How can a small protein grip a surface where greasy side chains lie among charged ones? This site on the enamine deaminase RidA mixes helical leucine and isoleucine with arginines and glutamates, beside a serine-rich loop, and any polar group that a binder covers must give up some of its water. Every structure and outcome described here is computed, and none has been measured.

Target sequence: MTAKRTLVSSGSDFESTVGYSRAVRIGAHVAVAGTTGNGPTGDIAAQTRDALRRIEIALHEAGATLADVIRTRIFVTDISRWREVGAVHAEVFGDIRPVATMVEVAALIAPELMVEIEADAYVAS

Starting minibinder, 66 residues: RHSLPSIVAIYVYERNDPEKMKEIKEDLKEYQREGESIEDLAEELAKQFKLITKEEFKEMIEEILQ

The two are predicted to dock like this:
């Protein structure tokens, strides 16, 4: 049997211009695209929380939950502030404990953005 | 008609699309005609999401219905 490929899309002009999906599900595996969050300029924790809220919405559209997340990758513009990002990640994933990466990148797509997160999930049933 | 979680996803990711926003506004009106209050809808959503509160869903629904 061939696993069904399900695309979760948004109306974002950027997604259609670049040719990517908000999330993709094949069988039990869900991949959620790199996601930024809204928040006051300079408030990396608020941006982190909003990015994770958006990821939760995308997971739900793919039939998954935060509890299914097995991996996060976190891209920041200022690694010295990792504790602020890590505190939010711990609040969200403290009992789920996915594998995780956090690294500094030279830039995100807009200068006010300080964090971008992608996630992989596996829906064990 | 979209499910409640799909209405939320459209609001968050596709709010720049006036036809999509019109669709989810009509979907919410259908739920209301079936007897579900804004409070009921927000409570149902809050049970499904860890990171979004009932009050945040209520504000979202009210904005869509404007």
């Amino acid at each position: 049997m061939t696993a069904k490929r399900t695309l979760v899309s948004s109306g974002s002009d950027f997604e259609s211009t670049v040719g990517y999906s908000r999330a993709v599900r094949i069988g039990a595996h869900v991949a959620v695209a790199g996601t930024t969050g809204n928040g006051p300029t300079g408030d990396i924790a608020a941006q982190t929380r909003d990015a994770l809220r958006r990821i939760e919405i995308a997971l739900h559209e793919a039939g998954a939950t935060l509890a299914d997340v097995i991996r996060t990758r976190i891209f920041v513009t200022d690694i010295s502030r990792w504790r602020e990002v890590g505190a939010v990640h711990a609040e969200v994933f403290g009992d789920i404990r996915p594998v995780a990466t956090m690294v500094e990148v030279a830039a995100l797509i807009a200068p006010e953005l300080m964090v971008e997160i992608e996630a992989d999930a596996y829906v064990a049933s | 008609r979209h499910s409640l979680p799909s209405i939320v996803a459209i609001y968050v990711y596709e709010r720049n699309d006036p036809e999509k926003m019109k669709e989810i506004k009509e979907d919410l009106k259908e739920y209301q005609r079936e007897g579900e209050s804004i409070e009921d809808l927000a409570e149902e959503l809050a049970k499904q999401f860890k990171l979004i509160t009932k009050e945040e869903f209520k504000e979202m629904i009210e904005e869509i219905l404007q």

Each trial mutates the template, meaning the best binder so far, and is compared with it.

## Trial 1: Y13F

Binder Y13, on helix 1, touches target S10, R22 and R54 and hydrogen-bonds to the R54 backbone. What happens when Y13F removes its hydroxyl?

Result: The mutant is expected to be a stronger binder and becomes the template. F13 loses the hydrogen bond, keeps those neighbours and adds target I57. The bond may not have repaid the cost of taking a hydroxyl out of water.

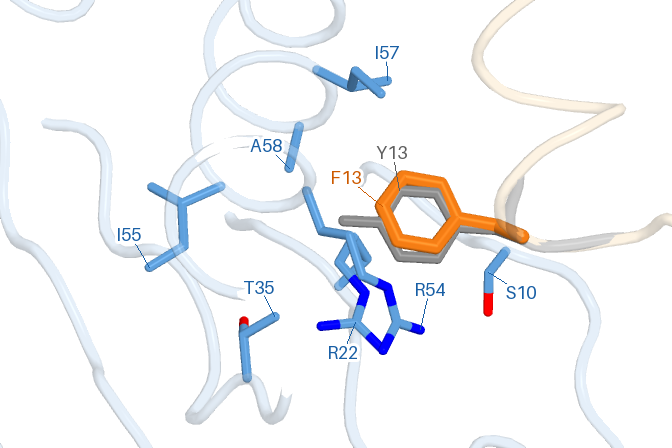
Y13F, with the old side chain gray, the new one orange, and target residues including S10, R22, R54 and I57 blue. Only one of the repeated predictions is pictured each time, with dashes for its possible hydrogen bonds; the text follows the consensus of the predictions, so the two can differ.

## Trial 2: A9L and E14N

On helix 1, binder A9 touches target E61, and binder E14 touches target S10. How do A9L and E14N fare together?

Result: A much stronger binder is expected, and both mutations are carried forward. L9 reaches target S10, I57, A58 and E61, while N14 hydrogen-bonds to the target's S10 backbone and touches S12. Binder F13 trades target I57 for T35. Leucine plausibly fills space that alanine leaves empty, though either mutation could contribute.

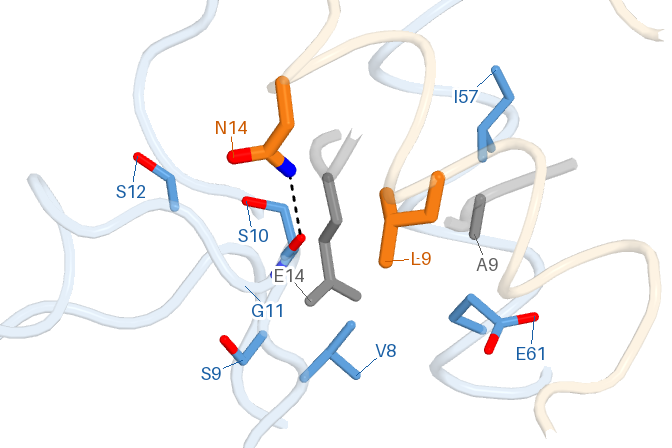
A9L and E14N beside target S10, S12, I57 and E61.

## Trial 3: L9A, Q48A and I52L

Binder L9 spans target S10, I57, A58 and E61. Binder Q48, on helix 3, hydrogen-bonds to target H60, and the binder's loop residue I52 lies against target R53 and I57. What do L9A, Q48A and I52L do?

Result: This design is expected to be a much weaker binder. A9 retains only target E61, whereas A48 bonds to H60 through its backbone and L52 keeps both partners. Lost packing at position 9 is the likeliest cause, but it is not isolated.

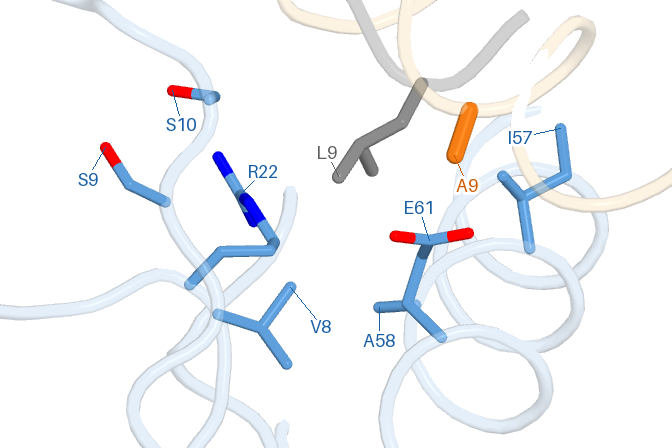
L9A beside target S10, I57, A58 and E61.

## Trial 4: F13L

Binder F13 sits among target S10, R22, T35 and R54. What follows when F13L exchanges the ring for a branched hydrocarbon?

Result: Much weaker binding is predicted. L13 keeps the other neighbours but misses target T35. Given the tyrosine comparison, this spot seems to prefer a broad aromatic ring without a polar tip.

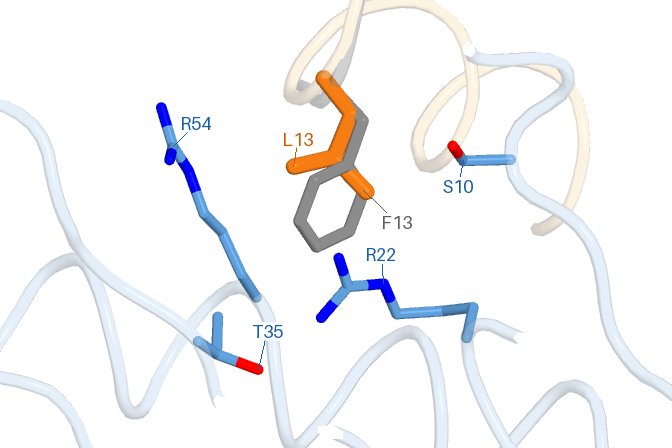
F13L among target S10, R22, T35 and R54.

## Trial 5: L9R, N14G and E56D

Binder L9 lies against target I57, A58 and E61, and binder N14 bonds to the target's S10 backbone. The binder's E56, on helix 4, forms a salt bridge with target R53. Where do L9R, N14G and E56D lead?

Result: The expectation is a much weaker binder. R9 gains a salt bridge to target E61 and a bond to the S9 backbone, but leaves I57 and A58. G14 only grazes target S10, and D56 has no lasting partner. The new polar contacts apparently cannot cover the combined losses.

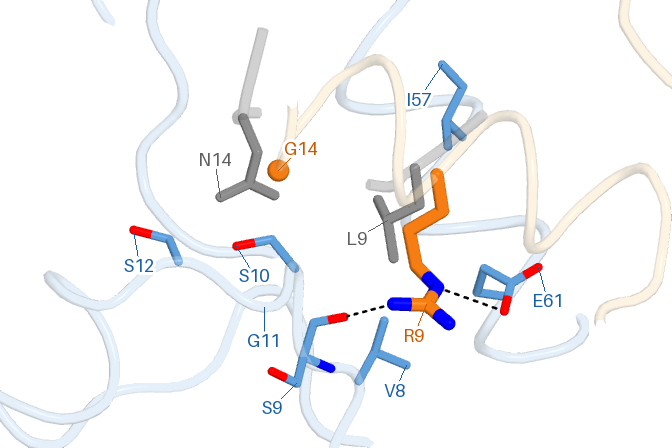
L9R and N14G near target S9, S10, I57 and E61.

## Trial 6: E56L

Binder E56 pairs its charge with target R53. What is the effect of E56L, which removes that charge?

Result: Predicted binding is about the same, and the template keeps glutamate. L56 rests against target R53, so either the salt bridge is worth little or nonpolar contact makes up for it.

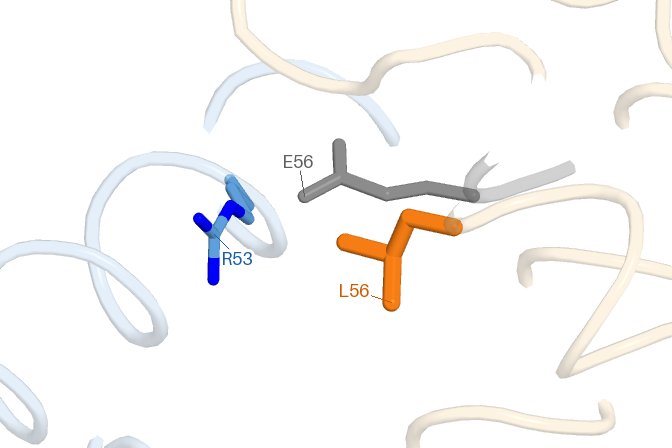
Binder mutation E56L beside target R53.

## Trial 7: V12R

Binder V12, on helix 1, touches target R54 and I57, and its backbone hydrogen-bonds to R54. How does the site receive V12R?

Result: The arginine variant is expected to be a much weaker binder. R12 forms a salt bridge with target D50 and still touches I57, but lies close to R53 and R54. Repulsion from those arginines probably outweighs the new pairing.

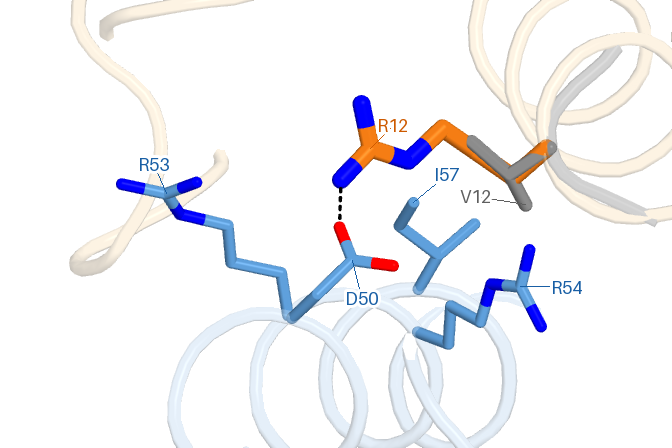
V12R among target D50, R53, R54 and I57.

## Trial 8: D17E

Binder D17, in a loop, sits near the like charge of target D13. Does lengthening it with D17E matter?

Result: Essentially no change in binding is expected, so D17 stays. E17 avoids the close approach but finds no stable partner, which suggests that the repulsion costs little.

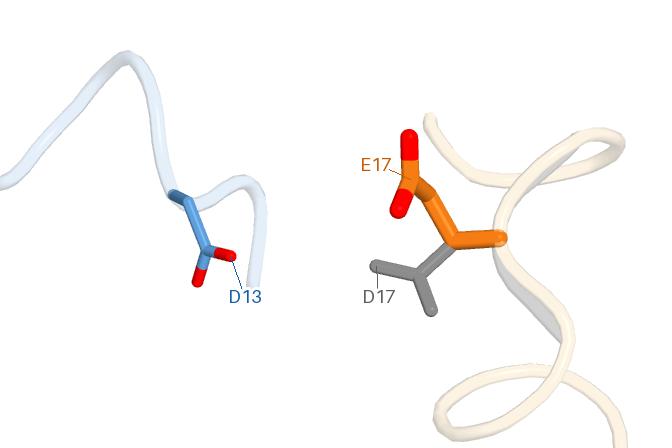
D17E with target D13.

## Trial 9: I10L, F13Y and K20T

On helix 1, binder I10 grazes target S10, and binder F13 meets target S10, R22, T35 and R54. Binder K20, on helix 2, bonds to the target's G11 backbone and pairs with D13. What comes of I10L, F13Y and K20T?

Result: Together they are expected to give a weaker binder. L10 remains marginal, Y13 bonds to the target's R54 backbone but loses T35, and T20 makes no lasting contact. Both the returning hydroxyl and the loss of lysine's reach may contribute.

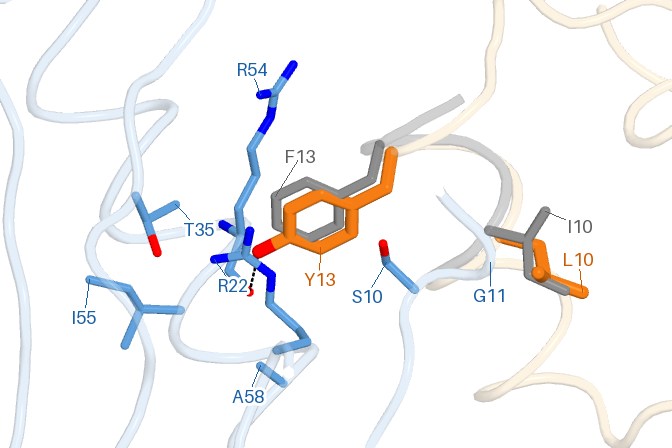
F13Y and I10L near target S10, G11, R22, T35 and R54.

## Trial 10: F13Y, K20T and L51F

The binder's loop residue L51 nestles among target L52, R53, E56, L66 and V92. Binder F13 lies by target R22 and T35, and binder K20 by target G11 and D13. What if L51F accompanies F13Y and K20T?

Result: Binding is predicted to be much weaker. F51 gains target R49 but no longer presses against L66 or E56, although its backbone bond survives. Y13 bonds to target R22, and T20 is again unpartnered. The larger drop than in trial 9 suggests that the ring fits leucine's pocket poorly.

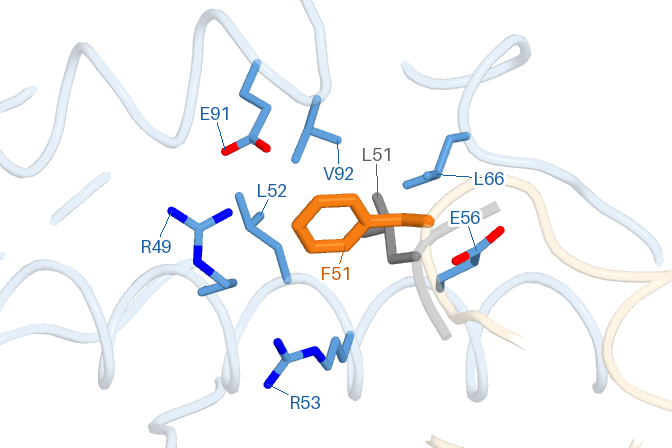
L51F among target R49, L52, R53, E56, L66 and V92.

## Trial 11: L9A, E36M and K50T

Binder L9 covers target I57 and A58. In the binder's loops, E36 has no regular target partner, while K50 touches target L66 and hydrogen-bonds to target E56 and the V92 backbone. How do L9A, E36M and K50T play out?

Result: A much weaker binder is expected. A9 touches only target E61, and M36 stays uninvolved. T50 adds a bond to target E56 but gives up L66 and V92. Reduced packing at position 9, position 50 or both could be responsible.

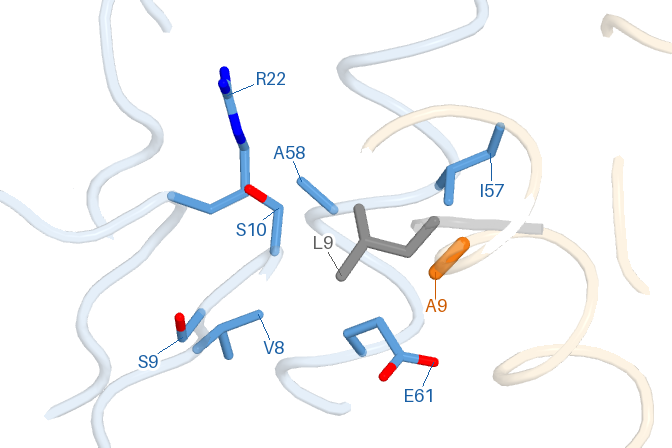
L9A with target S10, R22, I57, A58 and E61.

## Trial 12: L9A, F13Y and N14Y

Binder L9, F13 and N14 all meet target S10, and they also touch target I57, T35 and S12, respectively. What happens when L9A, F13Y and N14Y reshape this face of helix 1?

Result: The combination is expected to bind much more weakly. Y13 and Y14 bond to the target backbone at R54 and G11, but A9 keeps only E61 and Y13 misses T35. The new hydrogen bonds seem a poor exchange for the lost packing.

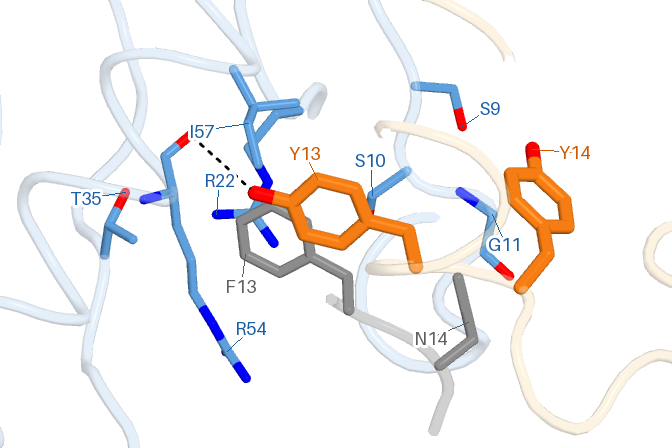
F13Y and N14Y near target S10, G11, R22, T35 and R54.

## Trial 13: V8P

Binder V8, early in helix 1, leans on target I57. What does V8P do there?

Result: Proline is expected to make a much weaker binder. P8 still touches target I57, though binder P5 loses target H60. That small change hardly explains the outcome. Proline lacks a backbone NH and may distort the helix.

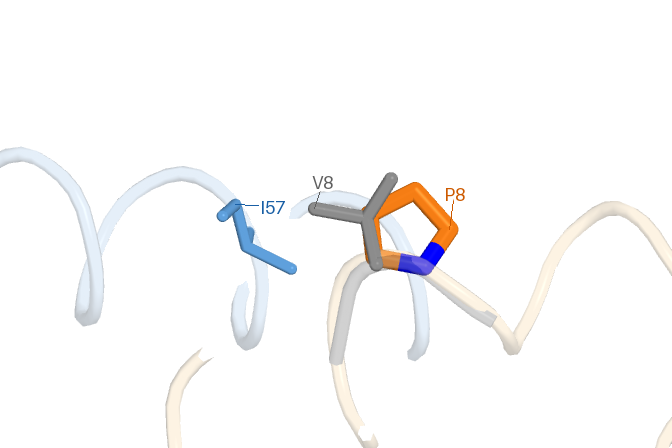
V8P beside target I57.

## Trial 14: S3E, I10K and Q48L

The binder's loop residue S3 has no lasting target contact, binder I10 skims target S10, and binder Q48 touches and hydrogen-bonds to target H60. What follows from S3E, I10K and Q48L?

Result: This design is expected to be a stronger binder and becomes the template. L48 lies against target H60 without the hydrogen bond, while E3 and K10 contact little or nothing. Binder L9 gains target R22, although binder V8 loses I57. Leucine may suit the face of the histidine ring, but the contacts do not settle which mutation helps.

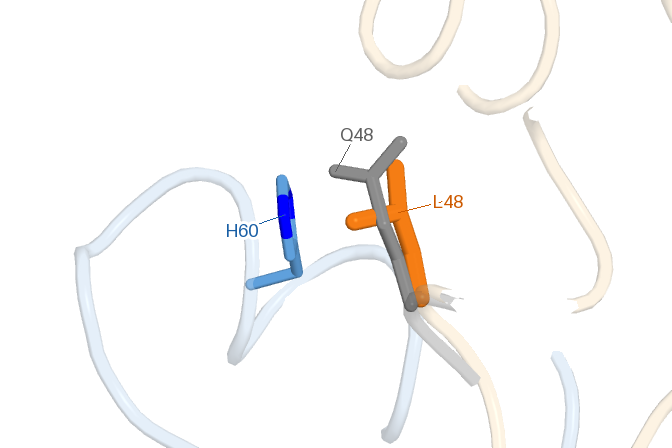
Q48L beside target H60.

## Trial 15: L9M, F49Y and E56M

Binder L9 now touches target S10, R22, I57, A58 and E61. The binder's loop residue F49 covers target E56, I57 and H60, and the binder's own E56 pairs with target R53. How do L9M, F49Y and E56M compare?

Result: The prediction is a weaker binder. M9 keeps leucine's partners and adds target V8, Y49 keeps its neighbours, and M56 touches target R53 without a salt bridge. The contacts offer no clear cause, though methionine's flexibility or tyrosine's hydroxyl might carry a cost.

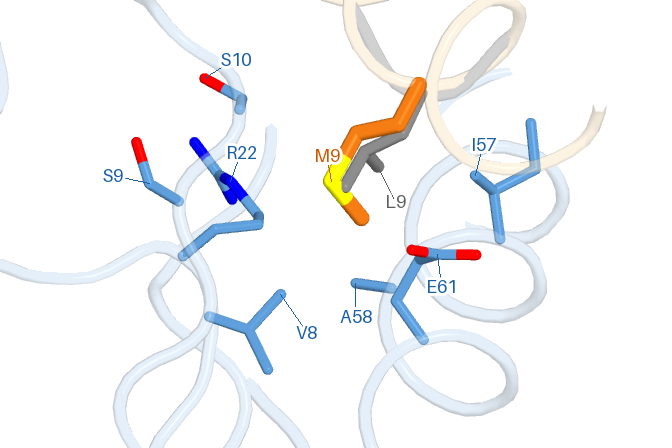
L9M among target V8, S10, R22, I57, A58 and E61.

## Trial 16: L51H

Binder L51 occupies the pocket lined by target L52, L66 and V92, with its backbone bonded to target R53 and E56. What does L51H bring?

Result: Histidine is expected to give a much weaker binder. H51 holds no stable contact, and the binder shifts on the target. A polar ring probably cannot replace leucine in this greasy pocket.

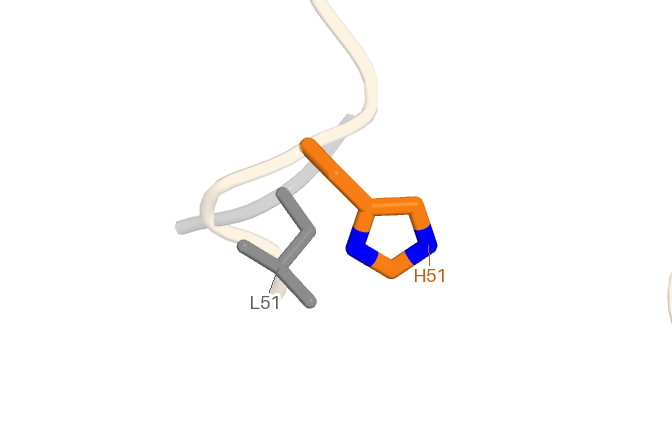
L51H, with the old binder laid onto the new pose and no target residue near enough to draw.

## Trial 17: F49Q and L51F

Binder F49 covers target E56, I57 and H60, while binder L51 reaches target L52, L66 and V92. What if F49Q and L51F move the aromatic ring along the loop?

Result: A much weaker binder is expected. It cannot be placed reliably on the target, so no new contacts can be described. Losing the ring at position 49 may compound a poor fit at 51.

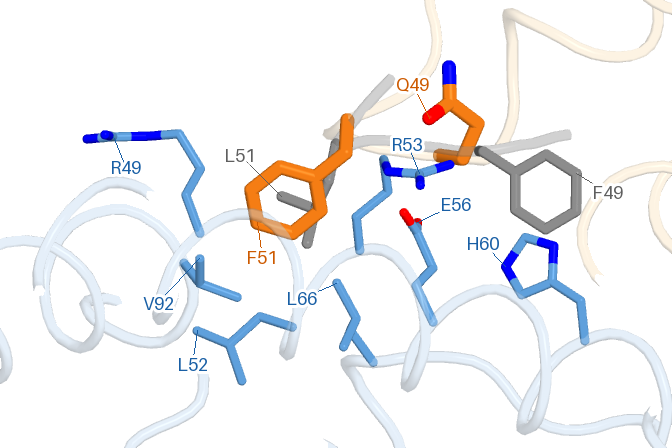
L51F and F49Q with target L52, R53, E56, H60, L66 and V92.

## What this target wants

The best design is the template from trial 14, carrying S3E, A9L, I10K, Y13F, E14N and Q48L. It is expected to be a much stronger binder than the starting design.

Final sequence: RHELPSIVLKYVFNRNDPEKMKEIKEDLKEYQREGESIEDLAEELAKLFKLITKEEFKEMIEEILQ

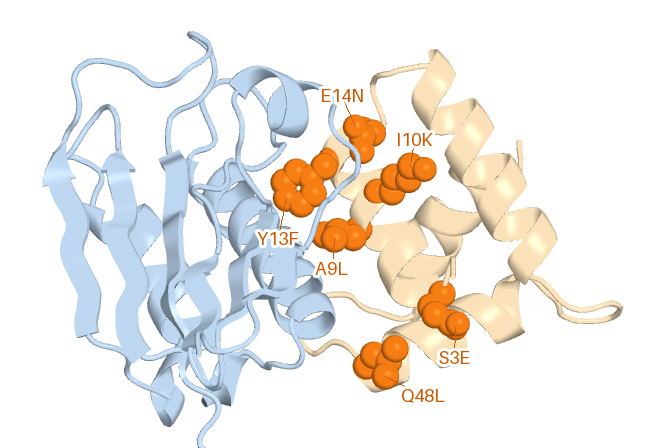
The final complex, with the target pale blue, the binder pale orange and the side chains that differ from the start as orange spheres.

The predictions favor two well-fitted nonpolar patches on the binder. On helix 1, they favor leucine at position 9 over target I57 and A58, valine at 12 beside target R54 and I57, and phenylalanine at 13 against target R22 and T35. In the loop after helix 3, they favor leucine at 51 among target L52, L66 and V92. Binder L48, F49 and I52 extend that patch across target H60, I57 and R53, although these positions, like 9, are only tested alongside other mutations.

Polar contacts border the patches in the favored model. Binder N14 and K20 hold the target loop from S10 to D13, and the binder backbone at 50 and 51 bonds to target E56. Binder positions 17 and 56 appear more tolerant.

The predictions argue against arginine at binder position 12, proline at 8, leucine or tyrosine at 13 and histidine at 51. Less directly, they disfavor alanine or arginine at 9 and phenylalanine at 51. Overall, they favor keeping a snug nonpolar fit over trading it for another hydrogen bond or salt bridge.